# An antibody Fv against an IS3/IS911 family transposase

The surface we are looking at belongs to an IS3/IS911 family transposase: a cluster of short helices, their connecting loops, and an extended stretch near the N terminus. It offered an antibody Fv a mixture of aromatic rings, charged side chains and exposed backbone.

The target: MTSKTTNKFSPEVRARAVRLVLDHEGEHVSRWAAVSSIAAKIGCTAQTLHEWVKKAERDSGVRASVPTDVATKLKALERENRELRQANEILRKASAYFAQAELDRRFKP

The starting Fv: VH: QVQLVQSGAEVKKPGSSVKVSCKASGGTFSRQNISWVRQAPGQGLEYLGEVVHSYSTANYNKKFKGRVTITADKSTSTAYMELSSLRSEDTAVYYCARTLDNDDDDPMPIFYWGQGTMVTVSS VL: DVVMTQSPLSLPVTLGQPASISCRSSQSLDDDDDDLYINWFQQRPGQSPRRLIYKVSKRDSGVPDRFSGSGSGTDFTLKISRVEAEDVGVYYCMQALQMPATFGQGTKLEIK

The two are predicted to dock like this:
């Protein structure tokens, strides 16, 4: 199966949506607020527009003023930090699930 | 550690409204999207909409044409879904679901679902 | 709305054997370089759904590595390399590109 067909949101539409988020995020209490407002207007999910913004920032690279070797090391550290947070969240959620299940079983009203 | 606890089952008459609550317990509730999904008996899943509870901005499935109102109350860490003008085909289990995609550092978002709330619409 | 069509709708599998579930979208979900828009959920009997896969192929926290996802464009697949008794339930794909997000009809996996 070929994947030539593009989705409903052309590259130009996606770029404009990202631009709107980046240009207007200072007018909102957070990036998520800007993303949610603009996604509702465009007809995509908030998560999708959030991913487009992250991709655009990733593709433009780290800020141009950061030396390449520092940027490379920063990226490696960010990946490692992300992986460690992921492992921690798995442990936290598993622990919370079991603790809540045991409390609910023992203390049902 | 975080759980979503929904309000109890409801039996409603056609034409009335139902409001289902979804409260986060055991964790931090800030900056999260709450999505609402329903499942009619023996059927698949249907998306109703989402809210960023910190800002009360909601994004709806247009199929419900203003019958659905999704809100959030930051002070109680509770999201609400209200469905009006109920019909028998609205009989379903209603789920809230939380995503952690708001954590910009987490490339692997965690999706939690509430236990579900059965809403039965019958005369 | 984007219609998601799953195949098969019923999937009896012998314990320990592989399983494969197909999901086709009515519109292309493809873009230039990212696989972003497909999630897979598992709903065990009597339980709430649980996300297994996001961004087409990434496993969610705590999901066994016997689950894998793939696909692009309009065609997406969830695979279970060796089915275990705990895998019984209904599996749903979901597109998250366009509002409203939409689900496939579900695939009921059963042990023969």
């Amino acid at each position: 199966m070929t994947s030539k067909t593009t989705n409903k949101f052309s590259p130009e539409v996606r770029a404009r949506a990202v631009r709107l988020v980046l240009d207007h995020e200072g007018e909102h209490v957070s990036r998520w607020a800007a993303v949610s407002s603009i996604a509702a207007k465009i007809g995509c999910t908030a998560q999708t527009l959030h991913e487009w913004v992250k991709k655009a920032e990733r593709d433009s690279g780290v800020r141009a003023s950061v030396p390449t070797d520092v940027a490379t090391k920063l990226k490696a550290l960010e990946r490692e930090n992300r992986e460690l947070r992921q492992a921690n969240e798995i442990l936290r959620k598993a622990s919370a699930y079991f603790a809540q299940a045991e409390l609910d079983r023992r203390f049902k009203p | 550690q975080v759980q979503l606890v929904q309000s109890g089952a409801e039996v409603k008459k056609p034409g009335s409204s139902v409001k289902v609550s979804c409260k986060a317990s055991g964790g931090t509730f800030s900056r999260q999207n709450i999505s609402w999904v329903r499942q009619a008996p023996g059927q698949g899943l249907e998306y109703l909409g989402e809210v960023v509870h910190s800002y009360s901005t909601a994004n709806y499935n247009k199929k419900f044409k203003g019958r659905v109102t999704i809100t959030a109350d930051k002070s109680t860490s509770t999201a609400y879904m209200e469905l009006s003008s109920l019909r028998s085909e609205d009989t379903a289990v209603y789920y809230c679901a939380r995503t952690l995609d708001n954590d910009d550092d987490d490339p692997m978002p965690i999706f939690y679902w509430g236990q579900g709330t059965m809403v039965t619409v019958s005369s | 709305d984007v219609v998601m069509t799953q195949s098969p709708l019923s999937l009896p599998v012998t314990l320990g054997q592989p399983a494969s579930i197909s999901c086709r979208s009515s519109q292309s979900l493809d873009d230039d370089d990212d696989d972003l828009y497909i999630n897979w959920f598992q709903q065990r009997p009597g339980q709430s759904p649980r996300r297994l896969i996001y961004k087409v192929s990434k496993r969610d926290s705590g999901v066994p590595d016997r689950f894998s996802g793939s696909g692009s464009g309009t065609d997406f697949t969830l695979k279970i390399s060796r089915v275990e008794a705990e895998d019984v339930g209904v599996y749903y794909c979901m597109q998250a590109l366009q509002m409203p997000a939409t689900f496939g009809q579900g695939t009921k996996l059963e042990i023969k």

Every structure and every shift in binding here came from prediction, not measurement. Numbering runs sequentially along each chain, without an antibody scheme. I'll label binder residues heavy-chain or light-chain; unlabelled residues are the target's.

## The heavy-chain loops and the rim of the site

Round one brought heavy-chain T57E/D101Y/P109Y. With these in place, the binder was predicted to bind better, and they were kept. Heavy-chain Tyr101 packed against Trp32, which the aspartate had only brushed. Heavy-chain Tyr109 reached Gln47 and hydrogen-bonded to Glu51, where proline had no steady partner. Heavy-chain Glu57 exchanged packing at Ser36 for a hydrogen bond to Ser37. The tyrosines plausibly filled empty space, though the binder also shifted and no change was tested alone.

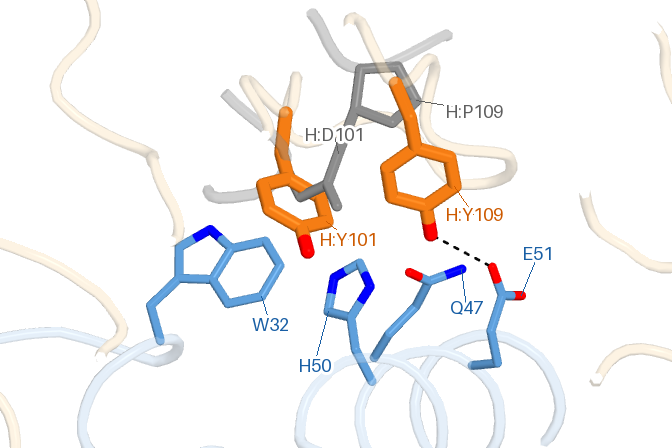
Heavy-chain D101Y/P109Y near Trp32, Gln47, His50 and Glu51, with old side chains gray, new ones orange and target residues blue. Here and below, any dashes link polar atoms that lie close in one sampled model; some don't hold up in repeat predictions, and the text doesn't count them.

Round two combined heavy-chain T28I/D106G with light-chain D30M, and predicted binding went sharply downward. Neither heavy-chain residue had held the target, and light-chain Asp30 had only grazed Thr5 through Asn7. The variant could not be placed reliably, so contacts cannot explain the loss.

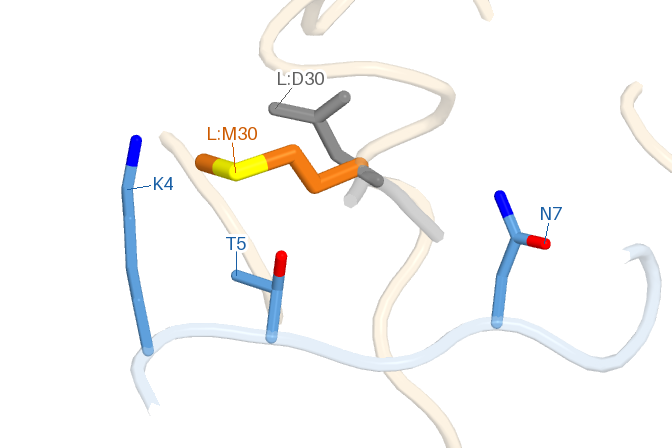
Light-chain D30M, overlaid on the earlier pose, beside Lys4, Thr5 and Asn7.

Round three tried heavy-chain S54D/Y55N with light-chain D35N. According to the model, this increased binding, and all three changes stayed. Previously uninvolved, heavy-chain position 54 now lay against Val29 and hydrogen-bonded to Ser30, a natural partner for aspartate. The new asparagines made little or no contact. As the binder resettled, light-chain Asp31 engaged Asn7 and Arg14, so some benefit may have been indirect.

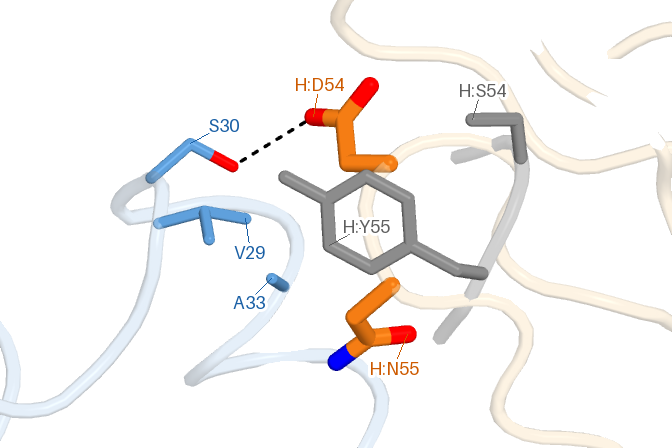
Heavy-chain S54D/Y55N near Val29, Ser30 and Ala33, with the old binder overlaid on the new pose.

## The light-chain CDR3 and the stretch from Gly43 to Thr48

Round four introduced heavy-chain P107S/M108N and light-chain M99W. Between this variant and the best design so far, neither was the better predicted binder, so the changes were dropped. Light-chain Trp99 kept the backbone bond to Gly43 but lost methionine's packing along Gly43, Cys44 and Thr45. Heavy-chain Ser107 traded packing at Gln47 and His50 for a hydrogen bond to Glu51, perhaps offsetting the losses.

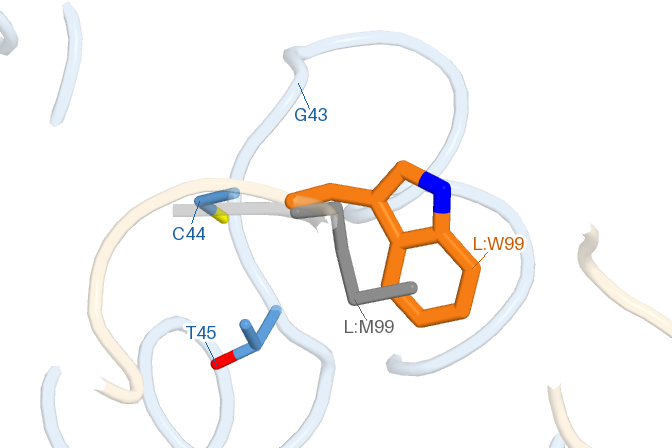
Light-chain M99W beside Gly43, Cys44 and Thr45, shown in the new pose.

In round five, heavy-chain M108N with light-chain D32G/A96H underperformed the best design so far in predicted binding. Light-chain His96 preserved alanine's backbone bonds to Thr45 and Thr48 and added packing against Gln47. However, light-chain Gly32 gave up a salt bridge to Arg14, and light-chain Asp30 lost its backbone pairing with Asn7. Those losses may have outweighed the gain.

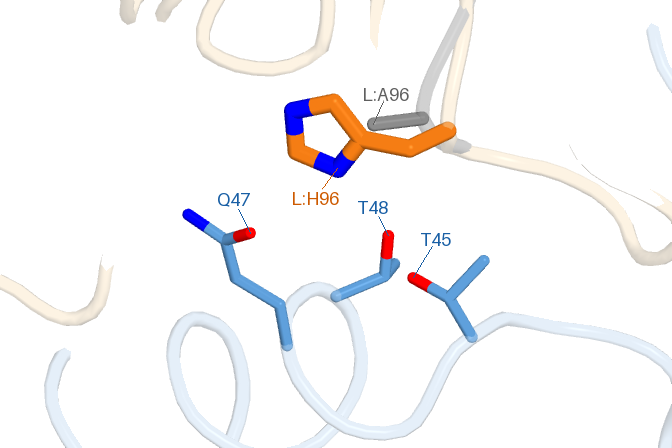
Light-chain A96H beside Thr45, Gln47 and Thr48, shown in the new pose.

Round six paired heavy-chain R31N with light-chain A96N/M99L. With these in place, the binder was expected to bind better, and they were carried forward. Light-chain Asn96 retained the backbone bonds and added a hydrogen bond to Gln47, a plausible benefit of offering one amide to another. Light-chain Leu99 covered the same patch as methionine, while heavy-chain position 31 remained marginal.

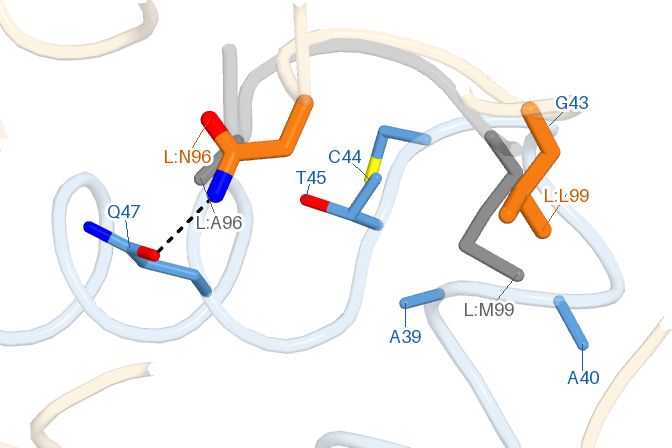
Light-chain A96N/M99L near Ala40, Gly43, Cys44, Thr45 and Gln47.

## The light-chain CDR1 and its surroundings

Round seven tried heavy-chain N59D/Y101A with light-chain D31Y, and computed binding fell steeply. Light-chain Asp31 had formed a salt bridge with Arg14 and hydrogen bonds with Asn7 and Trp52. Tyrosine found new packing but kept only the Asn7 bond. Heavy-chain Ala101 lost touch with His50, and the binder moved. Removing either the charge or the heavy-chain ring could have been costly.

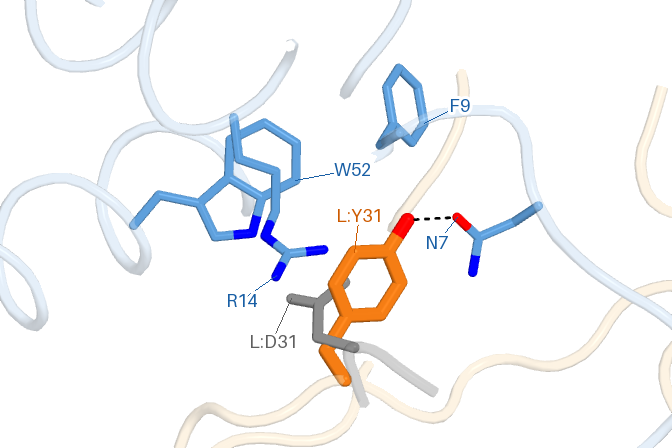
Light-chain D31Y among Asn7, Phe9, Arg14 and Trp52, shown in the new pose.

Round eight brought heavy-chain V52T with light-chain D32G/Q98M, which greatly decreased binding according to the model. Light-chain position 32 again lost its bridge to Arg14, and light-chain Met98 lay against Asn7 and Phe9 instead of Lys8 and Phe9. The binder shifted, and light-chain Asp30 and Asp31 both lost bonds to Asn7, suggesting a disturbed loop.

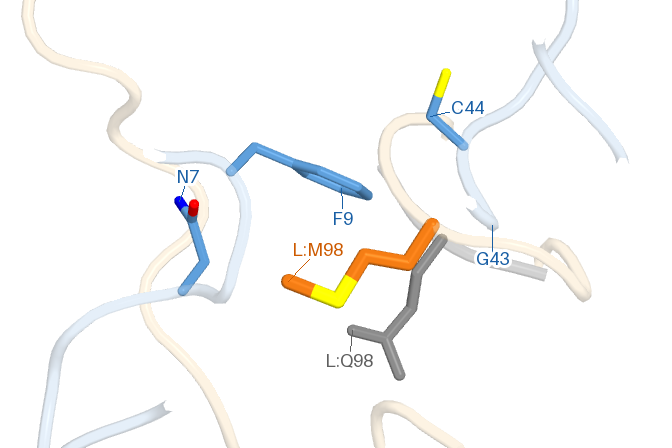
Light-chain Q98M near Asn7, Phe9, Gly43 and Cys44, shown in the new pose.

Round nine set heavy-chain N55I/D103N with light-chain Y37W against the best design so far. Of the two, the earlier design was the better predicted binder. Heavy-chain Ile55 settled against Ala33, and light-chain Trp37 reached Glu51 as well as Thr48. Yet heavy-chain Asp106 lost its salt bridge to Lys54, and heavy-chain Pro107 left Trp32. Local packing apparently came at a price elsewhere.

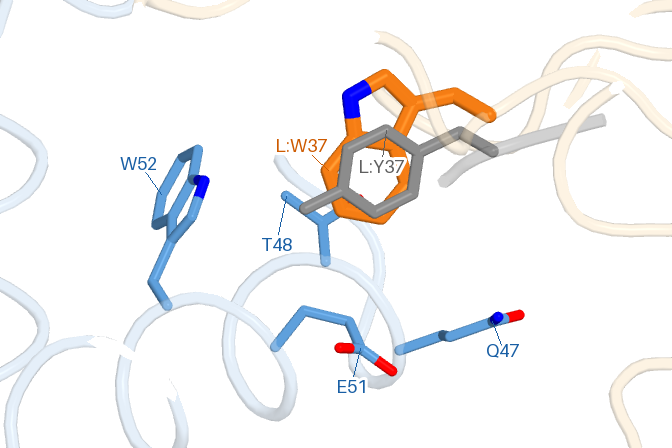
Light-chain Y37W beside Gln47, Thr48, Glu51 and Trp52.

In round ten, heavy-chain N102Q with light-chain L36P/K55R fell short of the best design so far in modelled binding. Light-chain Arg55 preserved lysine's salt bridge to Glu51, but light-chain Pro36 lost leucine's packing there. Proline may also have constrained the loop, since light-chain Asp31 released Asn7. Heavy-chain position 102 stayed uninvolved.

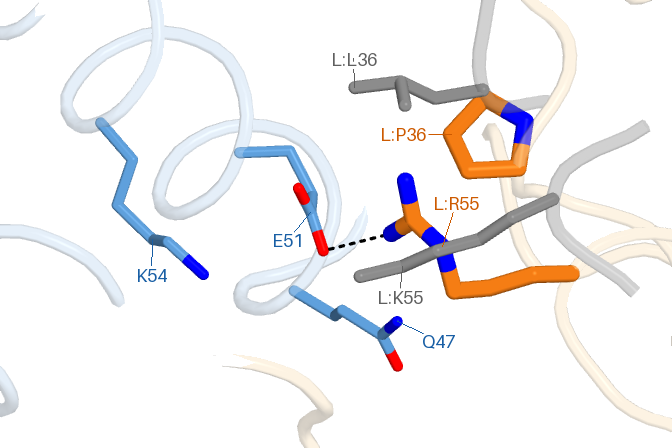
Light-chain L36P/K55R near Gln47, Glu51 and Lys54.

Round eleven combined heavy-chain N55V with light-chain D32Y/L36Y, leaving a binder expected to bind worse. Light-chain Tyr32 exchanged the Arg14 salt bridge for packing against Pro11, and light-chain Tyr36 did not maintain the Glu51 contact. In the altered pose, light-chain Asp31 lost its bonds to Asn7 and Trp52. Aromatic bulk seemed a poor substitute for this polar network.

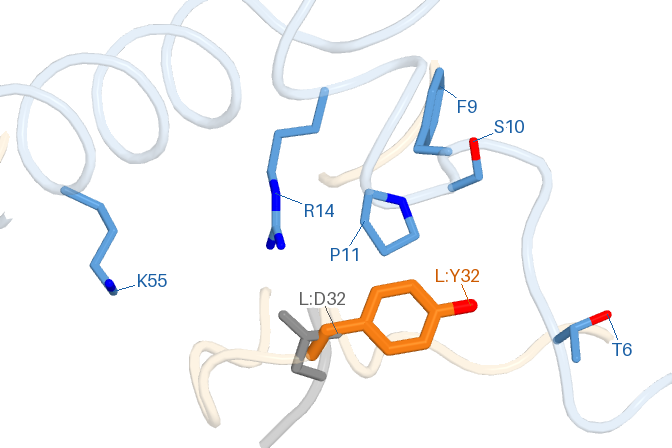
Light-chain D32Y near Phe9, Pro11 and Arg14.

Round twelve introduced heavy-chain D103L/Y109S and light-chain D31H, and the predicted direction was strongly downward. Light-chain His31 held none of aspartate's partners, Asn7, Arg14 or Trp52. As with tyrosine, the missing negative charge offered a possible reason. Both replaced heavy-chain residues had made only faint contact by this stage, although heavy-chain bonds to Ser36 and Ser37 also disappeared.

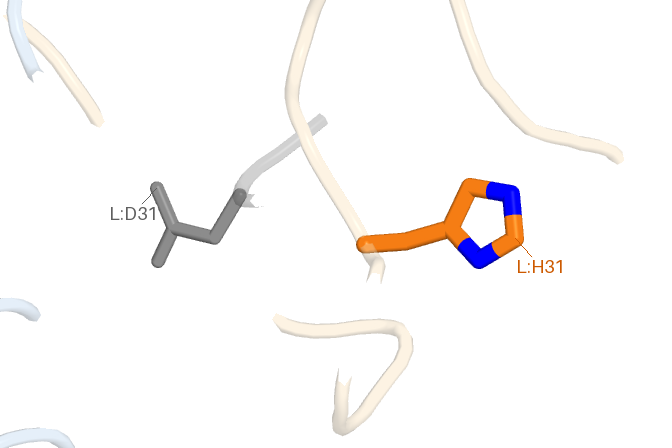
Light-chain D31H, shown in the new pose, with no target residue near enough to draw.

## The CDR3 loops of both chains

Round thirteen tried heavy-chain N102P with light-chain S28D/L97K. According to the model, binding decreased greatly. Light-chain Leu97 had nestled among Asn7, Phe9 and Thr48. Lysine kept the backbone bonds and hydrogen-bonded to Asn7, but packed only against Phe9, so its charged chain probably fitted less well. Light-chain Asp28 also lost serine's bond to the Thr5 backbone.

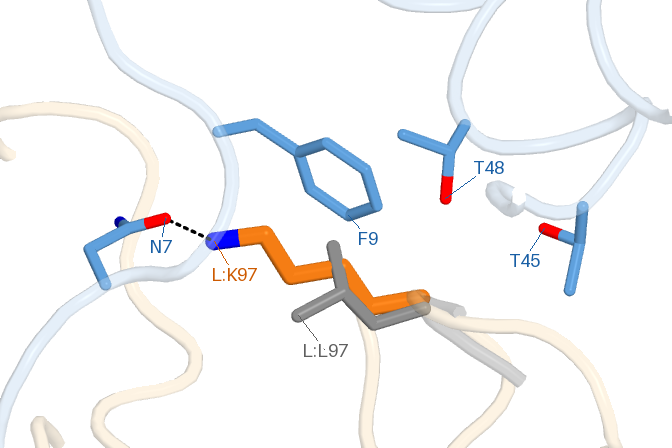
Light-chain L97K among Asn7, Phe9, Thr45 and Thr48.

Round fourteen compared heavy-chain N102D plus light-chain D32G/Q98M with the best design so far, and the variant was the weaker predicted binder. The light-chain pair again cost a bridge to Arg14 and the packing at Lys8. Heavy-chain Asp102 newly reached Lys75 and formed a salt bridge with Arg79. That might explain a smaller drop than in round eight, but so might the absence of heavy-chain V52T.

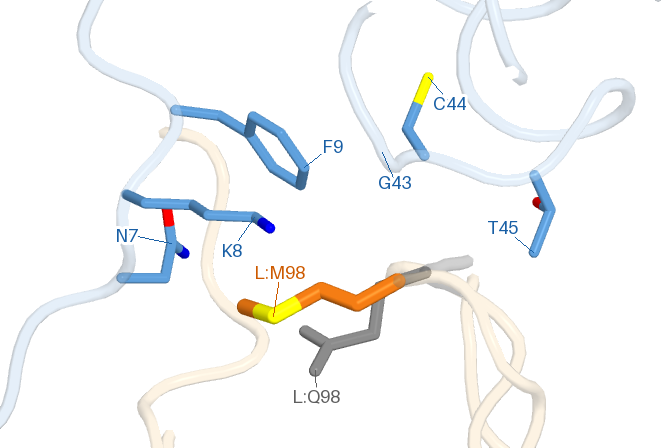
Light-chain Q98M beside Asn7, Lys8, Phe9 and Gly43 through Thr45.

In round fifteen, heavy-chain P107L with light-chain D30H/L99Y trailed the best design so far in computed binding. Both light-chain positions kept their backbone bonds, but light-chain Tyr99 no longer packed against Gly43. Heavy-chain Leu107 lost proline's contacts with Trp32 and His50, and the binder shifted. Proline's compact ring may have suited those aromatic faces better.

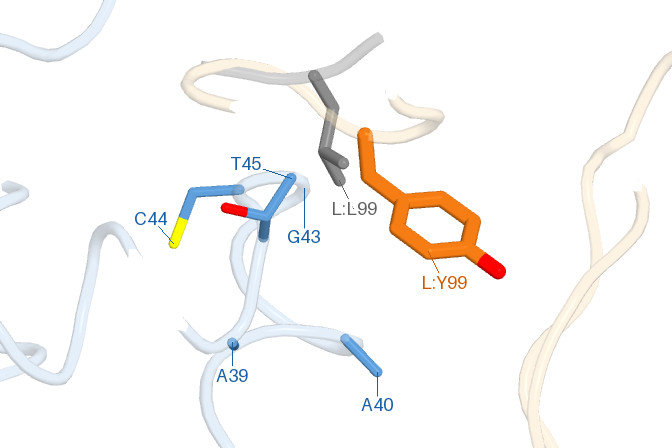
Light-chain L99Y near Ala39, Ala40, Gly43, Cys44 and Thr45.

Round sixteen brought heavy-chain N59R/P107L with light-chain L97V. With these in place, the binder was predicted to bind far worse. Light-chain Val97 kept backbone bonds but lost all of leucine's packing, presumably for lack of reach. Heavy-chain Leu107 again left Trp32 and His50. Heavy-chain Arg59 gained a bond to the Ser36 backbone, while the repositioned binder lost other bonds to Ser36 and Ser37.

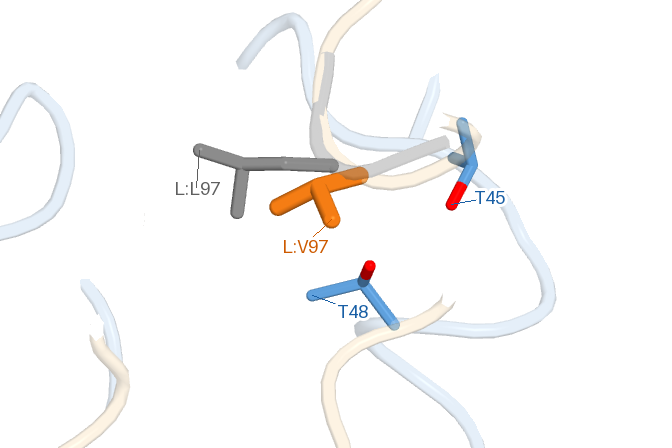
Light-chain L97V beside Thr45 and Thr48, shown in the new pose.

## The whole interface

The best design overall emerged from round six, carrying heavy-chain R31N/S54D/Y55N/T57E/D101Y/P109Y and light-chain D35N/A96N/M99L. It was predicted to bind far better than the start, with moderate confidence in its modelled interface.

The final Fv: VH: QVQLVQSGAEVKKPGSSVKVSCKASGGTFSNQNISWVRQAPGQGLEYLGEVVHDNSEANYNKKFKGRVTITADKSTSTAYMELSSLRSEDTAVYYCARTLYNDDDDPMYIFYWGQGTMVTVSS VL: DVVMTQSPLSLPVTLGQPASISCRSSQSLDDDDDNLYINWFQQRPGQSPRRLIYKVSKRDSGVPDRFSGSGSGTDFTLKISRVEAEDVGVYYCMQNLQLPATFGQGTKLEIK

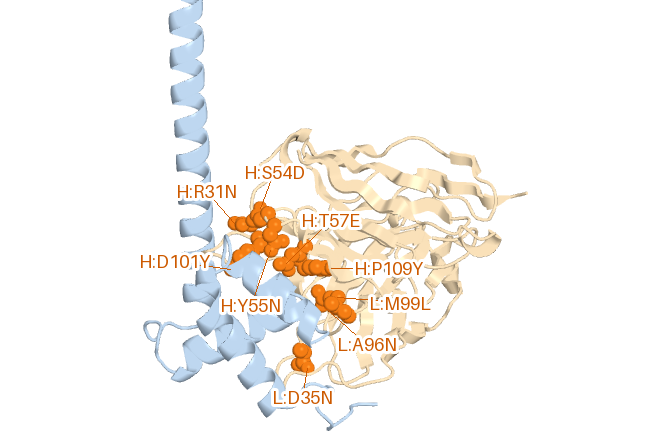
The final complex, with the target pale blue, the binder pale orange and side chains that differ from the start as orange spheres.

So what did this target want? Because changes always came in groups, these preferences are inferences. The predictions favored aspartates at light-chain positions 31 and 32, facing Arg14, with the former also bonding to Asn7 and Trp52. They favored leucine at light-chain 97 against Phe9 and Thr48, asparagine at light-chain 96 for Gln47, and leucine or methionine at light-chain 99. Backbone bonds to Asn7, Gly43, Thr45 and Thr48 underpinned those loops.

On the heavy-chain side, the predictions favored tyrosine at 101 and proline at 107 against the target's Trp32 and His50, although a variant with heavy-chain Ser107 held level. Acidic residues at heavy-chain 54, 57 and 106 met Val29, Ser37 and Lys54, respectively.

They argued against removing either of those light-chain aspartates, shortening or charging light-chain Leu97, or placing leucine at heavy-chain 107. No variant that added an aromatic ring to the light chain improved predicted binding, and new contacts often failed to pay when established ones were lost.